User: The target is a DUF2750 domain-containing protein from Saccharospirillaceae.

Target sequence: MTNPMTADEQQAIVQLSAEERFEYFLEQAVATGCVWTLRGDDGGVLMSAEGKECMPVWPSEAFAATWAVDDWADCAPFMIDLDAWMQRWLPGMQTDGLSVVVFPDDAEEGLVLRPKELKKAMQETQQG

Starting nanobody, numbered sequentially: QVQLQESGGGLVQAGGSLRLSCAASGRTIFNNLMGWFRQAPGKEREFVAAVEKIDGSTYYADSVKGRFTISRDNAKNTVFLQMNSLKPEDTAVYYCAGVDGYEDSVSESAFFYWGKGTQVTVSS

Backbone model:
């Protein structure tokens, strides 16, 4: 059994640069075999970033859960298995013209990638 | 908010045909798989048919295969169920349902959005 991550540990990771949070996300998603997003009563959450409609993703349930406040208070973390993410979600999102915002910070900033770009980065992470 | 509205239900004689429609409105980007379930009185709701938005793949319950055809108009985000050679056993409330995201499982738990249902009654 692992101990829960402390608030100080969570904050340290959130304070990383967008690129560092992106690398952390890649490592955690491959290591845990899943990605996390938010889902509310109206379905999965989408946010605007860089003028694009984006699905936000986080490296863990705990990080996603911190976003279930204010406008998203009715949302909960939603897990997507890594195989499903790679084989269906990313290709489907590409076809639908969606992007992904990876591990957005308190200012709702994070790297925005096209699904094909993110899939490539995740495949490279899987290869080591 | 996604809303699903069924139409086309009614009373029909055995051997007849009906065409059900389901129009999705609101945010529909994530509704890759849409389809139909049905529930007869005193029975559990069961899968009937589904169709994918992205590649058009179709899925049918064994009990309706060859008699029912599902199709989709992606521009109107509308799904149709053509029901031919109807039997009294097909009598049920038919529910339109859709997934949130890019699921390809036809288990009931994969479907997130649900219509209110339309009654289909097949008399002998």
């Amino acid at each position: 059994m692992t101990n829960p991550m402390t608030a100080d540990e969570q904050q340290a990771i959130v304070q990383l640069s967008a690129e560092e949070r992106f690398e952390y996300f890649l490592e955690q998603a491959v290591a845990t075999g899943c990605v996390w997003t938010l889902r509310g009563d109206d379905g999965g959450v989408l946010m605007s970033a860089e003028g694009k409609e984006c699905m936000p993703v986080w490296p863990s349930e705990a990080f996603a859960a911190t976003w279930a406040v204010d406008d998203w208070a009715d949302c909960a973390p939603f897990m997507i298995d890594l195989d499903a993410w790679m084989q269906r979600w990313l290709p489907g999102m590409q076809t639908d013209g969606l992007s992904v915002v990876v591990f957005p910070d308190d200012a709702e900033e994070g790297l925005v990638l096209r699904p094909k770009e993110l899939k490539k980065a995740m495949q490279e992470t899987q290869q080591g | 908010q996604v809303q699903l509205q069924e139409s086309g239900g009614g009373l029909v004689q055995a051997g007849g045909s009906l065409r059900l429609s389901c129009a999705a409105s609101g945010r529909t980007i994530f509704n890759n798989l849409m389809g139909w379930f049905r529930q007869a009185p005193g029975k559990e709701r069961e899968f009937v048919a589904a169709v994918e938005k992205i590649d058009g793949s179709t899925y049918y319950a064994d009990s309706v295969k060859g008699r029912f055809t599902i199709s989709r108009d992606n521009a109107k985000n509308t799904v149709f169920l053509q029901m031919n050679s109807l039997k009294p056993e097909d009598t049920a409330v038919y529910y339109c349902a859709g997934v949130d995201g890019y699921e390809d499982s036809v288990s009931e738990s994969a479907f997130f959005y649900w219509g209110k249902g339309t009654q289909v009654t097949v008399s002998s």

Every effect on binding discussed here, like every structure, comes from computation rather than experiment.

What happens in the first round, with G101T and Y102F in the nanobody's CDR3?

Reply: The pair ranks far worse, and no reliable pose emerges. In the starting design, binder Tyr102 lies against the target's helical residues Arg88, Trp89, Gly92, Met93 and Asp96. Its backbone hydrogen-bonds to Arg88 and its side chain to Asp96. Phenylalanine keeps the ring but lacks the hydroxyl for that side-chain bond. Binder Gly101 only grazes target Trp89, though threonine could crowd or stiffen the loop there. Either mutation could be responsible.

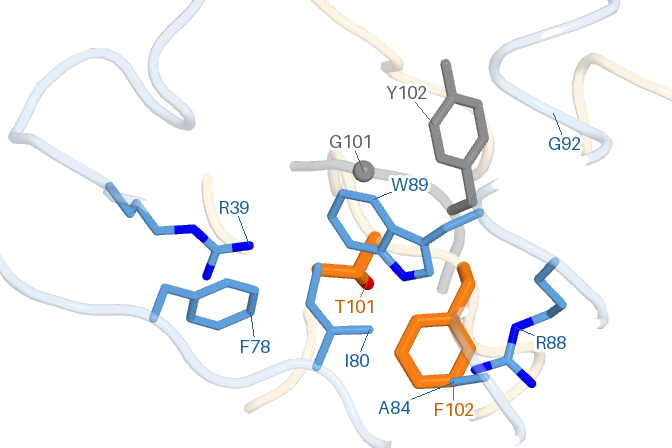
Y102F and G101T laid onto the earlier pose near target Arg88, Trp89 and Gly92, with old side chains gray, new ones orange and target residues blue. In every panel, a dashed line is a polar contact in that particular model; the discussion ignores those that don't recur across predictions.

User: What about Y102D with Y113F, both in CDR3?

Reply: This variant is predicted to bind far worse, with no dependable placement on the target. Aspartate removes the ring at binder position 102 and would put a negative charge near target Asp96. Binder Tyr113 normally rests on target Asp42 and hydrogen-bonds to its backbone, and phenylalanine has no polar group to offer that loop.

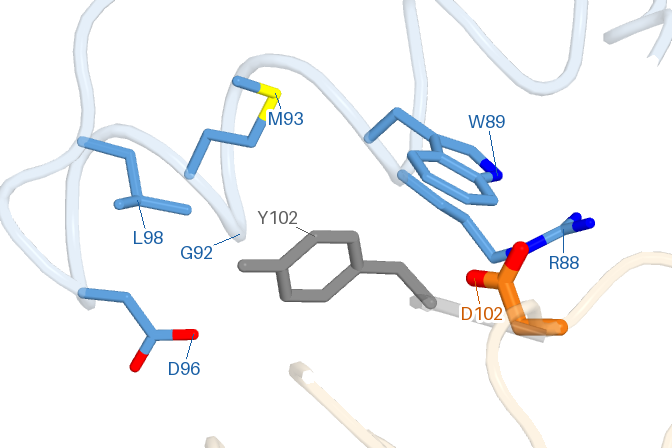
Y102D laid onto the earlier pose, with target Arg88, Trp89 and Asp96.

User: And I54Y in CDR2 together with Y102V?

Reply: It ranks far below the starting design, and its pose is uncertain. Binder Ile54 sits against target Thr95, where tyrosine would need more room. Valine at 102 is probably too short to cover the helical surface that tyrosine spans, although this round cannot separate the two effects.

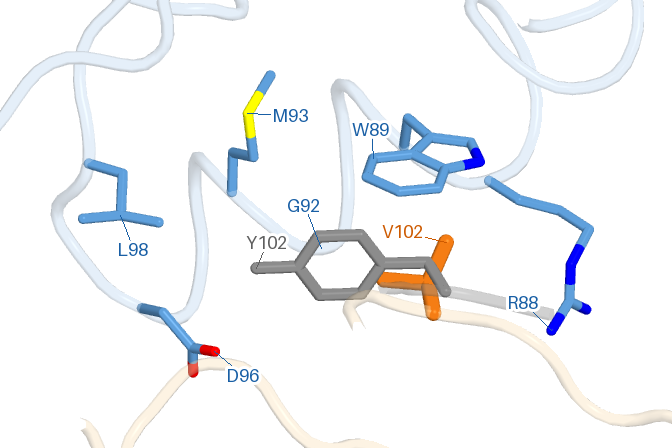
Y102V with target Trp89, Gly92, Met93 and Asp96.

User: How do V99T and E103T in CDR3 fare?

Reply: They rank better, and this becomes the working design. Binder position 99 has no lasting target contact before or after, and position 103 only brushes target Arg88 either way. The contacts shift elsewhere: binder Arg27 trades its hydrogen bonds to the backbone of target Asp42 and Gly44 for a salt bridge with target Glu53, and binder Gln1 leaves Asp42. The threonines may alter how the loop settles, but their own contacts don't explain the gain.

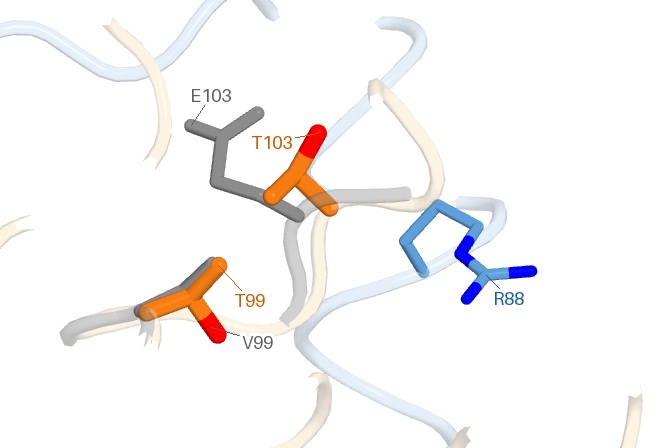
E103T and V99T with target Arg88.

User: What does D100N do in CDR3?

Reply: It is predicted to bind worse, so Asp100 stays. That binder aspartate forms a salt bridge with target Arg39, packs against Arg39 and Gly43, and makes hydrogen bonds involving its own backbone with Arg39 and the target's backbone at Gly44. Asparagine keeps the hydrogen bonds and the Gly43 contact but loses the salt bridge and the packing on Arg39. Binder Phe112 also leaves Arg39, and binder Tyr113 lets go of target Asp42. Since the two side chains are so alike in shape, the negative charge appears to matter.

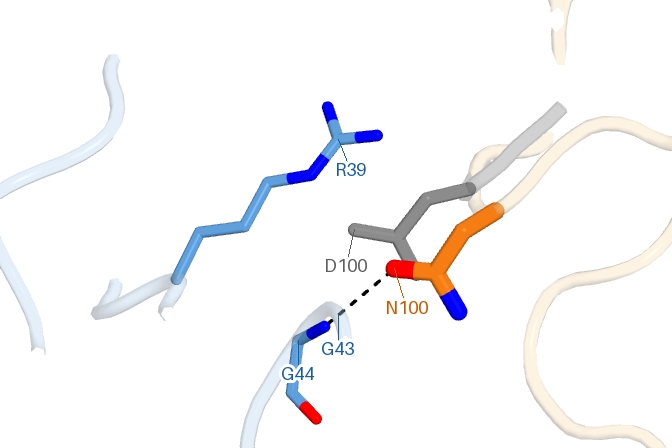
D100N with target Arg39, Gly43 and Gly44.

User: Suppose D100S is combined with Y113V.

Reply: The combination is predicted to be severely damaging. Of the aspartate's contacts, serine retains only the hydrogen bond to target Gly44. Valine hardly reaches target Asp42, which the tyrosine both packed against and hydrogen-bonded to. Farther away, binder Ile29, Ile54 and Tyr102 lose their packing on target Leu98, Thr95 and Asp96, respectively. Shortening both side chains seems to loosen the wider interface.

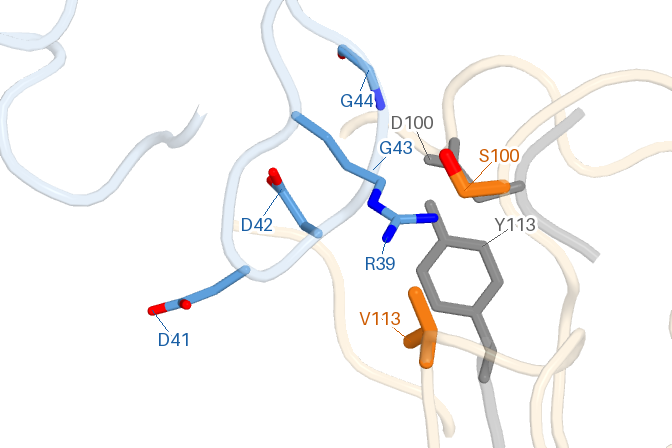
D100S and Y113V with target Arg39, Asp42, Gly43 and Gly44.

User: How does R27F in CDR1 compare with the working design?

Reply: It ranks worse and is dropped. Binder Arg27 has a salt bridge with target Glu53, whereas phenylalanine finds no stable partner. Binder Phe112 picks up a contact with target Asp42, apparently too little to compensate. A long, positively charged side chain likely suits this acidic part of the target better than a nonpolar ring.

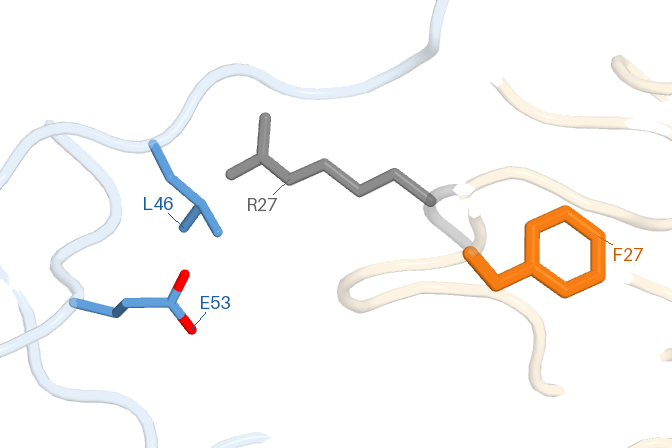
R27F with target Leu46 and Glu53.

User: What comes of Y102H and F112D, both in CDR3?

Reply: A far worse ranking, without a trustworthy pose. Histidine is aromatic and can hydrogen-bond, but it is smaller than tyrosine and may not reach target Asp96 in the same way. Binder Phe112 ordinarily lies on target Arg39, Asp41 and Gly43. Aspartate would remove that broad surface and bring a like charge close to Asp41.

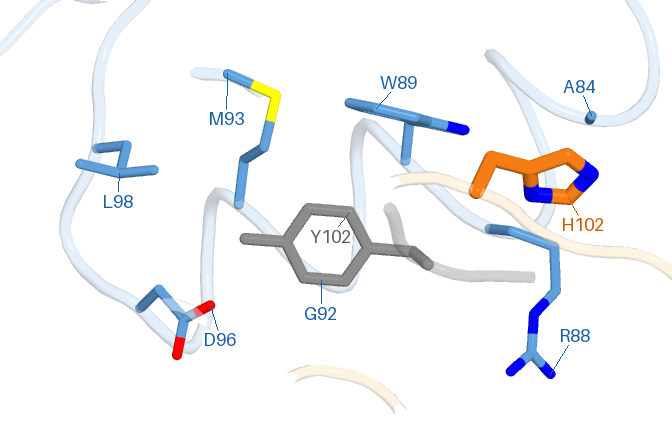
Y102H laid onto the earlier pose, with target Arg88, Trp89, Met93 and Asp96.

User: And D55G in the binder's CDR2?

Reply: It is predicted to be advantageous and joins the two threonines in the working design. Neither aspartate nor glycine holds a contact with the target here, while binder Ile29 shifts from target Leu46 to Asp96. Glycine might ease the CDR2 turn, or losing a negative charge might help against an acidic target, but the contacts establish neither explanation.

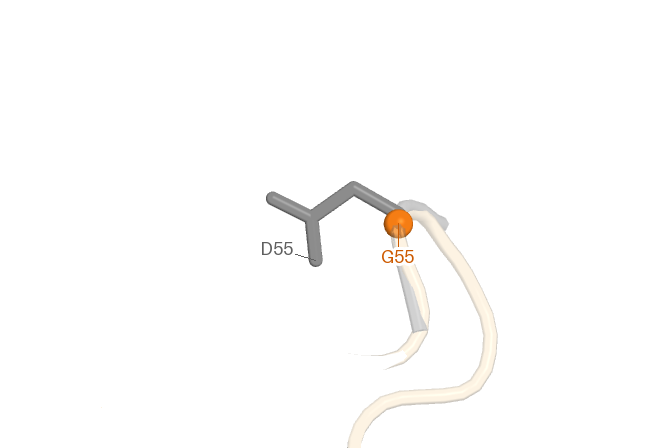
D55G, with no target residue close enough to be drawn.

User: What about Y102R with Y113H?

Reply: Predicted binding is far worse, and the complex has no well-defined pose. Arginine at binder position 102 could in principle pair with target Asp96, but it would also sit near the positive Arg88 and lacks tyrosine's ring for packing against Trp89 and Met93. Histidine at 113 may be too short to reproduce the hydrogen bond to target Asp42.

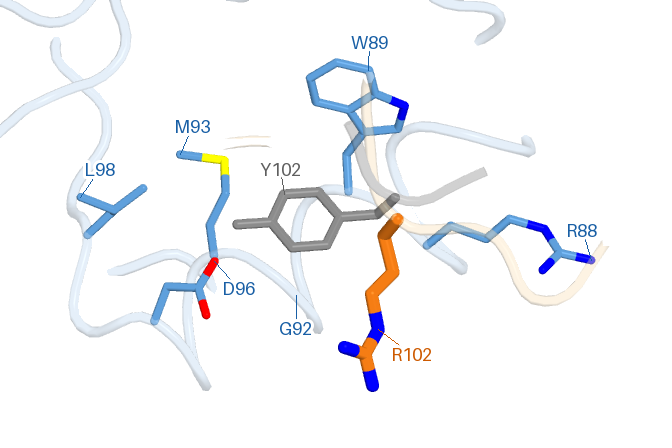
Y102R with target Arg88, Trp89, Met93 and Asp96.

User: How does R27F do alongside D104A in CDR3?

Reply: Together they rank far worse, leaving no credible pose. In the current working design, binder Arg27 again hydrogen-bonds to the backbone of target Asp42 and Gly44, which a phenylalanine side chain cannot do. Binder Asp104 packs against target Arg88 and forms a salt bridge with it, and alanine has no charge to maintain that pairing. R27F was unfavorable alone in an earlier design, and D104A plausibly adds to the harm.

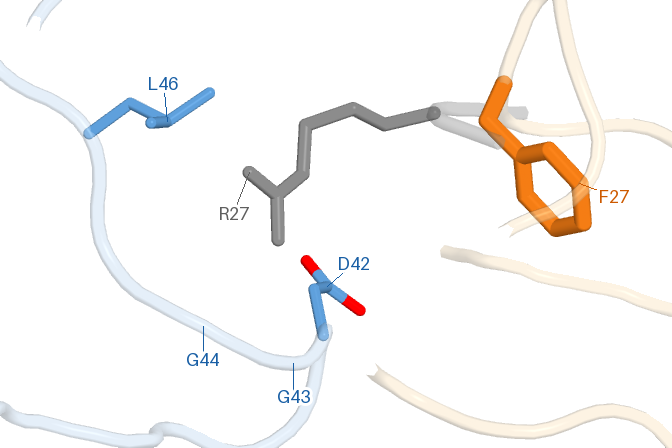
R27F laid onto the earlier pose, with target Asp42, Gly43 and Gly44.

User: What happens with D100L by itself?

Reply: The prediction is that it is highly damaging. Leucine still packs against target Arg39 and Gly43, but the salt bridge and hydrogen bonds disappear. Binder Tyr102 and Tyr113 lose packing on target Asp96 and Asp42, respectively, although binder Phe30 gains target Met55. Filling the space is evidently not enough. Asparagine kept the hydrogen bonds and suffered less, which suggests that they and the charge both contribute.

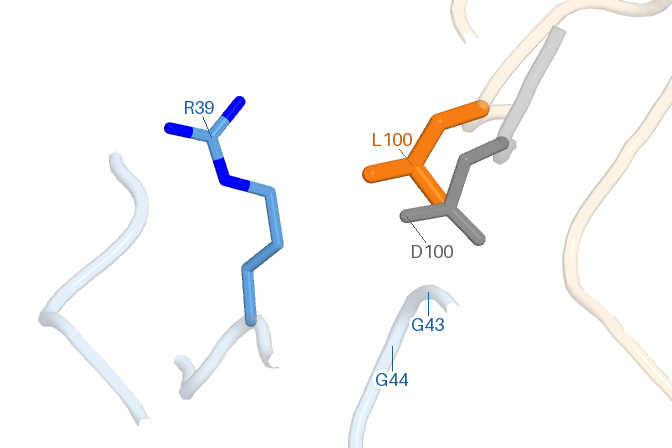
D100L with target Arg39, Gly43 and Gly44.

User: And N32Y in CDR1 with D104Y?

Reply: That variant falls far below the working design in rank. Tyrosine at binder position 104 still lies against target Arg88 but cannot form the salt bridge, and binder Glu52 loses its own salt bridge to that arginine. Tyr32 gives up the asparagine's faint contact with Arg88, while binder Ile29 moves from target Asp96 back to Leu46. Arg88 seems to need acidic partners, though either bulky ring could be disturbing the site.

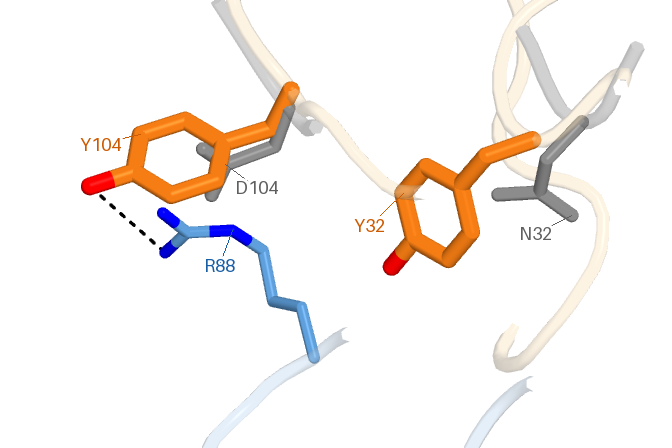
D104Y and N32Y with target Arg88.

User: What does Y102V do on its own?

Reply: It is predicted to bind far worse, and no convincing pose remains. With no accompanying mutation, the loss can be assigned to binder position 102. Valine is hydrophobic, but it has neither the reach to span the target's helix from Arg88 to Asp96 nor a hydroxyl to bond with Asp96, and those are the likely reasons.

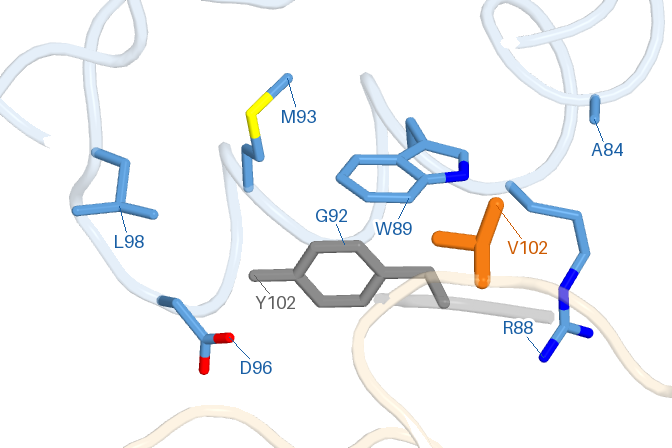
Y102V laid onto the earlier pose, with target Arg88, Trp89, Met93 and Asp96.

User: How about D100E with Y113L?

Reply: These rank far worse, with the binder's position unresolved. Glutamate preserves the charge at 100, but its extra length may spoil the fit against target Arg39 and Gly44. Leucine at 113 lacks the hydroxyl that tyrosine can offer the backbone of target Asp42. Because both change at once, the effect of glutamate alone stays unknown.

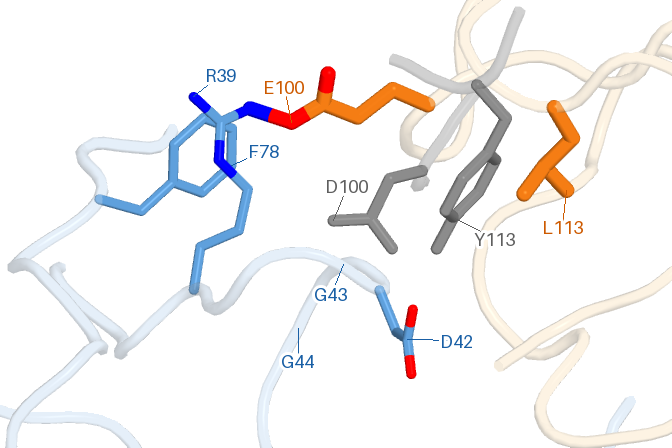
D100E and Y113L with target Arg39, Asp42 and Gly44.

User: What follows from N31L in CDR1 with T103E?

Reply: The pair is predicted to be tolerated, ranking about level with the working design, and is not carried forward. Binder position 31 stays clear of the target. The restored Glu103 hydrogen-bonds to target Arg88 through its backbone, where threonine barely made contact. Meanwhile, binder Phe30 loses target Trp89, and binder Tyr113 stops packing on target Asp42. These changes may roughly cancel.

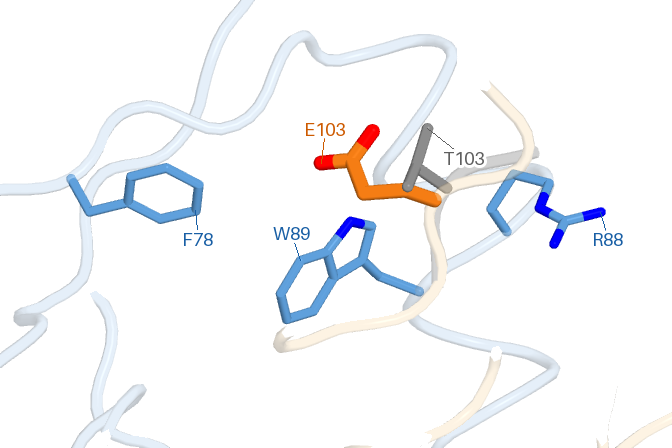
T103E with target Phe78, Arg88 and Trp89.

User: And N31L paired with its neighbor F30L?

Reply: This is predicted to bind better, and both mutations enter the working design. Binder Phe30 lay against target Gly44, Leu46, Trp89 and Leu98. Leucine keeps Gly44 and Leu46 and exchanges the others for Met55, so a smaller, more flexible hydrophobic side chain may fit this patch more comfortably. Binder Leu31 still has no persistent contact. The contacts point toward position 30, but neither mutation is tested alone.

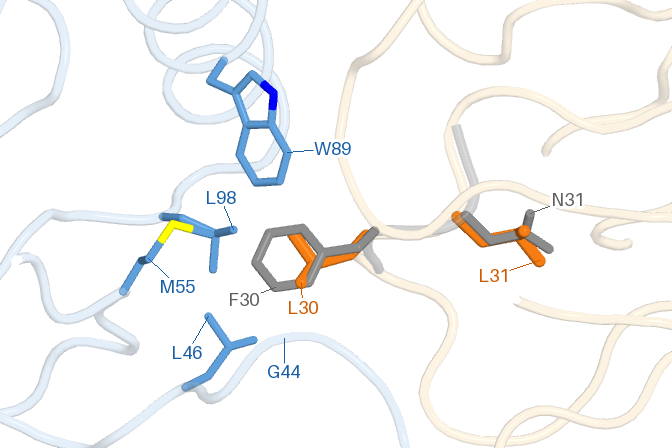
F30L and N31L with target Gly44, Leu46, Met55, Trp89 and Leu98.

User: What about K53N in CDR2 with Y102H?

Reply: They rank far worse and yield no reliable pose, so the working design is unchanged. Binder Lys53 forms a salt bridge with target Asp96, the same residue that binder Tyr102 hydrogen-bonds to. Asparagine removes the charge and histidine shortens the reach, so Asp96 may lose both partners at once.

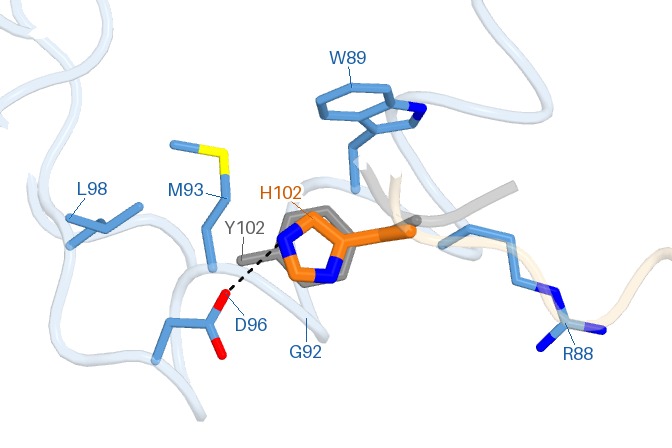
Y102H with target Arg88, Trp89, Gly92 and Asp96.

User: Which design is best overall?

Reply: The one carrying F30L, N31L, D55G, V99T and E103T. It ranks far better than the start, and its interface is predicted with confidence.

Final sequence: QVQLQESGGGLVQAGGSLRLSCAASGRTILLNLMGWFRQAPGKEREFVAAVEKIGGSTYYADSVKGRFTISRDNAKNTVFLQMNSLKPEDTAVYYCAGTDGYTDSVSESAFFYWGKGTQVTVSS

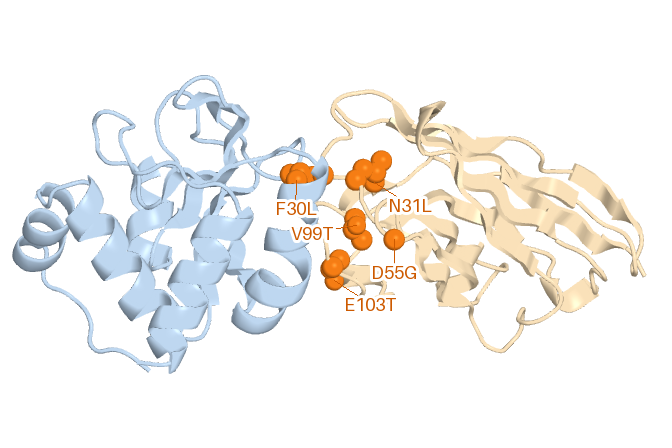
The final complex, with the target pale blue, the binder pale orange and side chains that differ from the start as orange spheres.

User: What does this target want from a binder?

Reply: The predictions favor an interface built around CDR3. Binder Tyr102 supplies a ring and a hydroxyl for the target's helical surface from Arg88 to Asp96. Every variant replacing it ranks far worse, though only valine is tested alone. Binder Asp100 supplies a short, negative, hydrogen-bonding side chain for target Arg39 and Gly44, where both asparagine and leucine rank lower.

Around that core, the models favor complementary charges: binder Asp104 and Glu52 for target Arg88, Lys53 for target Asp96, and Arg27 for the acidic region around target Asp42 and Glu53. Binder Phe112 and Tyr113 lay aromatic rings on the target loop from Arg39 to Gly43, and Ile29, Leu30 and Ile54 add hydrophobic packing near target Leu98, Leu46 and Thr95, respectively. Apart from Arg27, support for these positions comes from modelled contacts or paired mutations, so it is less certain.

The predictions argue against replacing Tyr102, removing the charges that pair with the target, or shrinking the aromatics at 112 and 113. The gains come with a hydrophobic swap at binder position 30 and changes at 31, 55, 99 and 103, which have little direct contact, while the central polar contacts stay intact.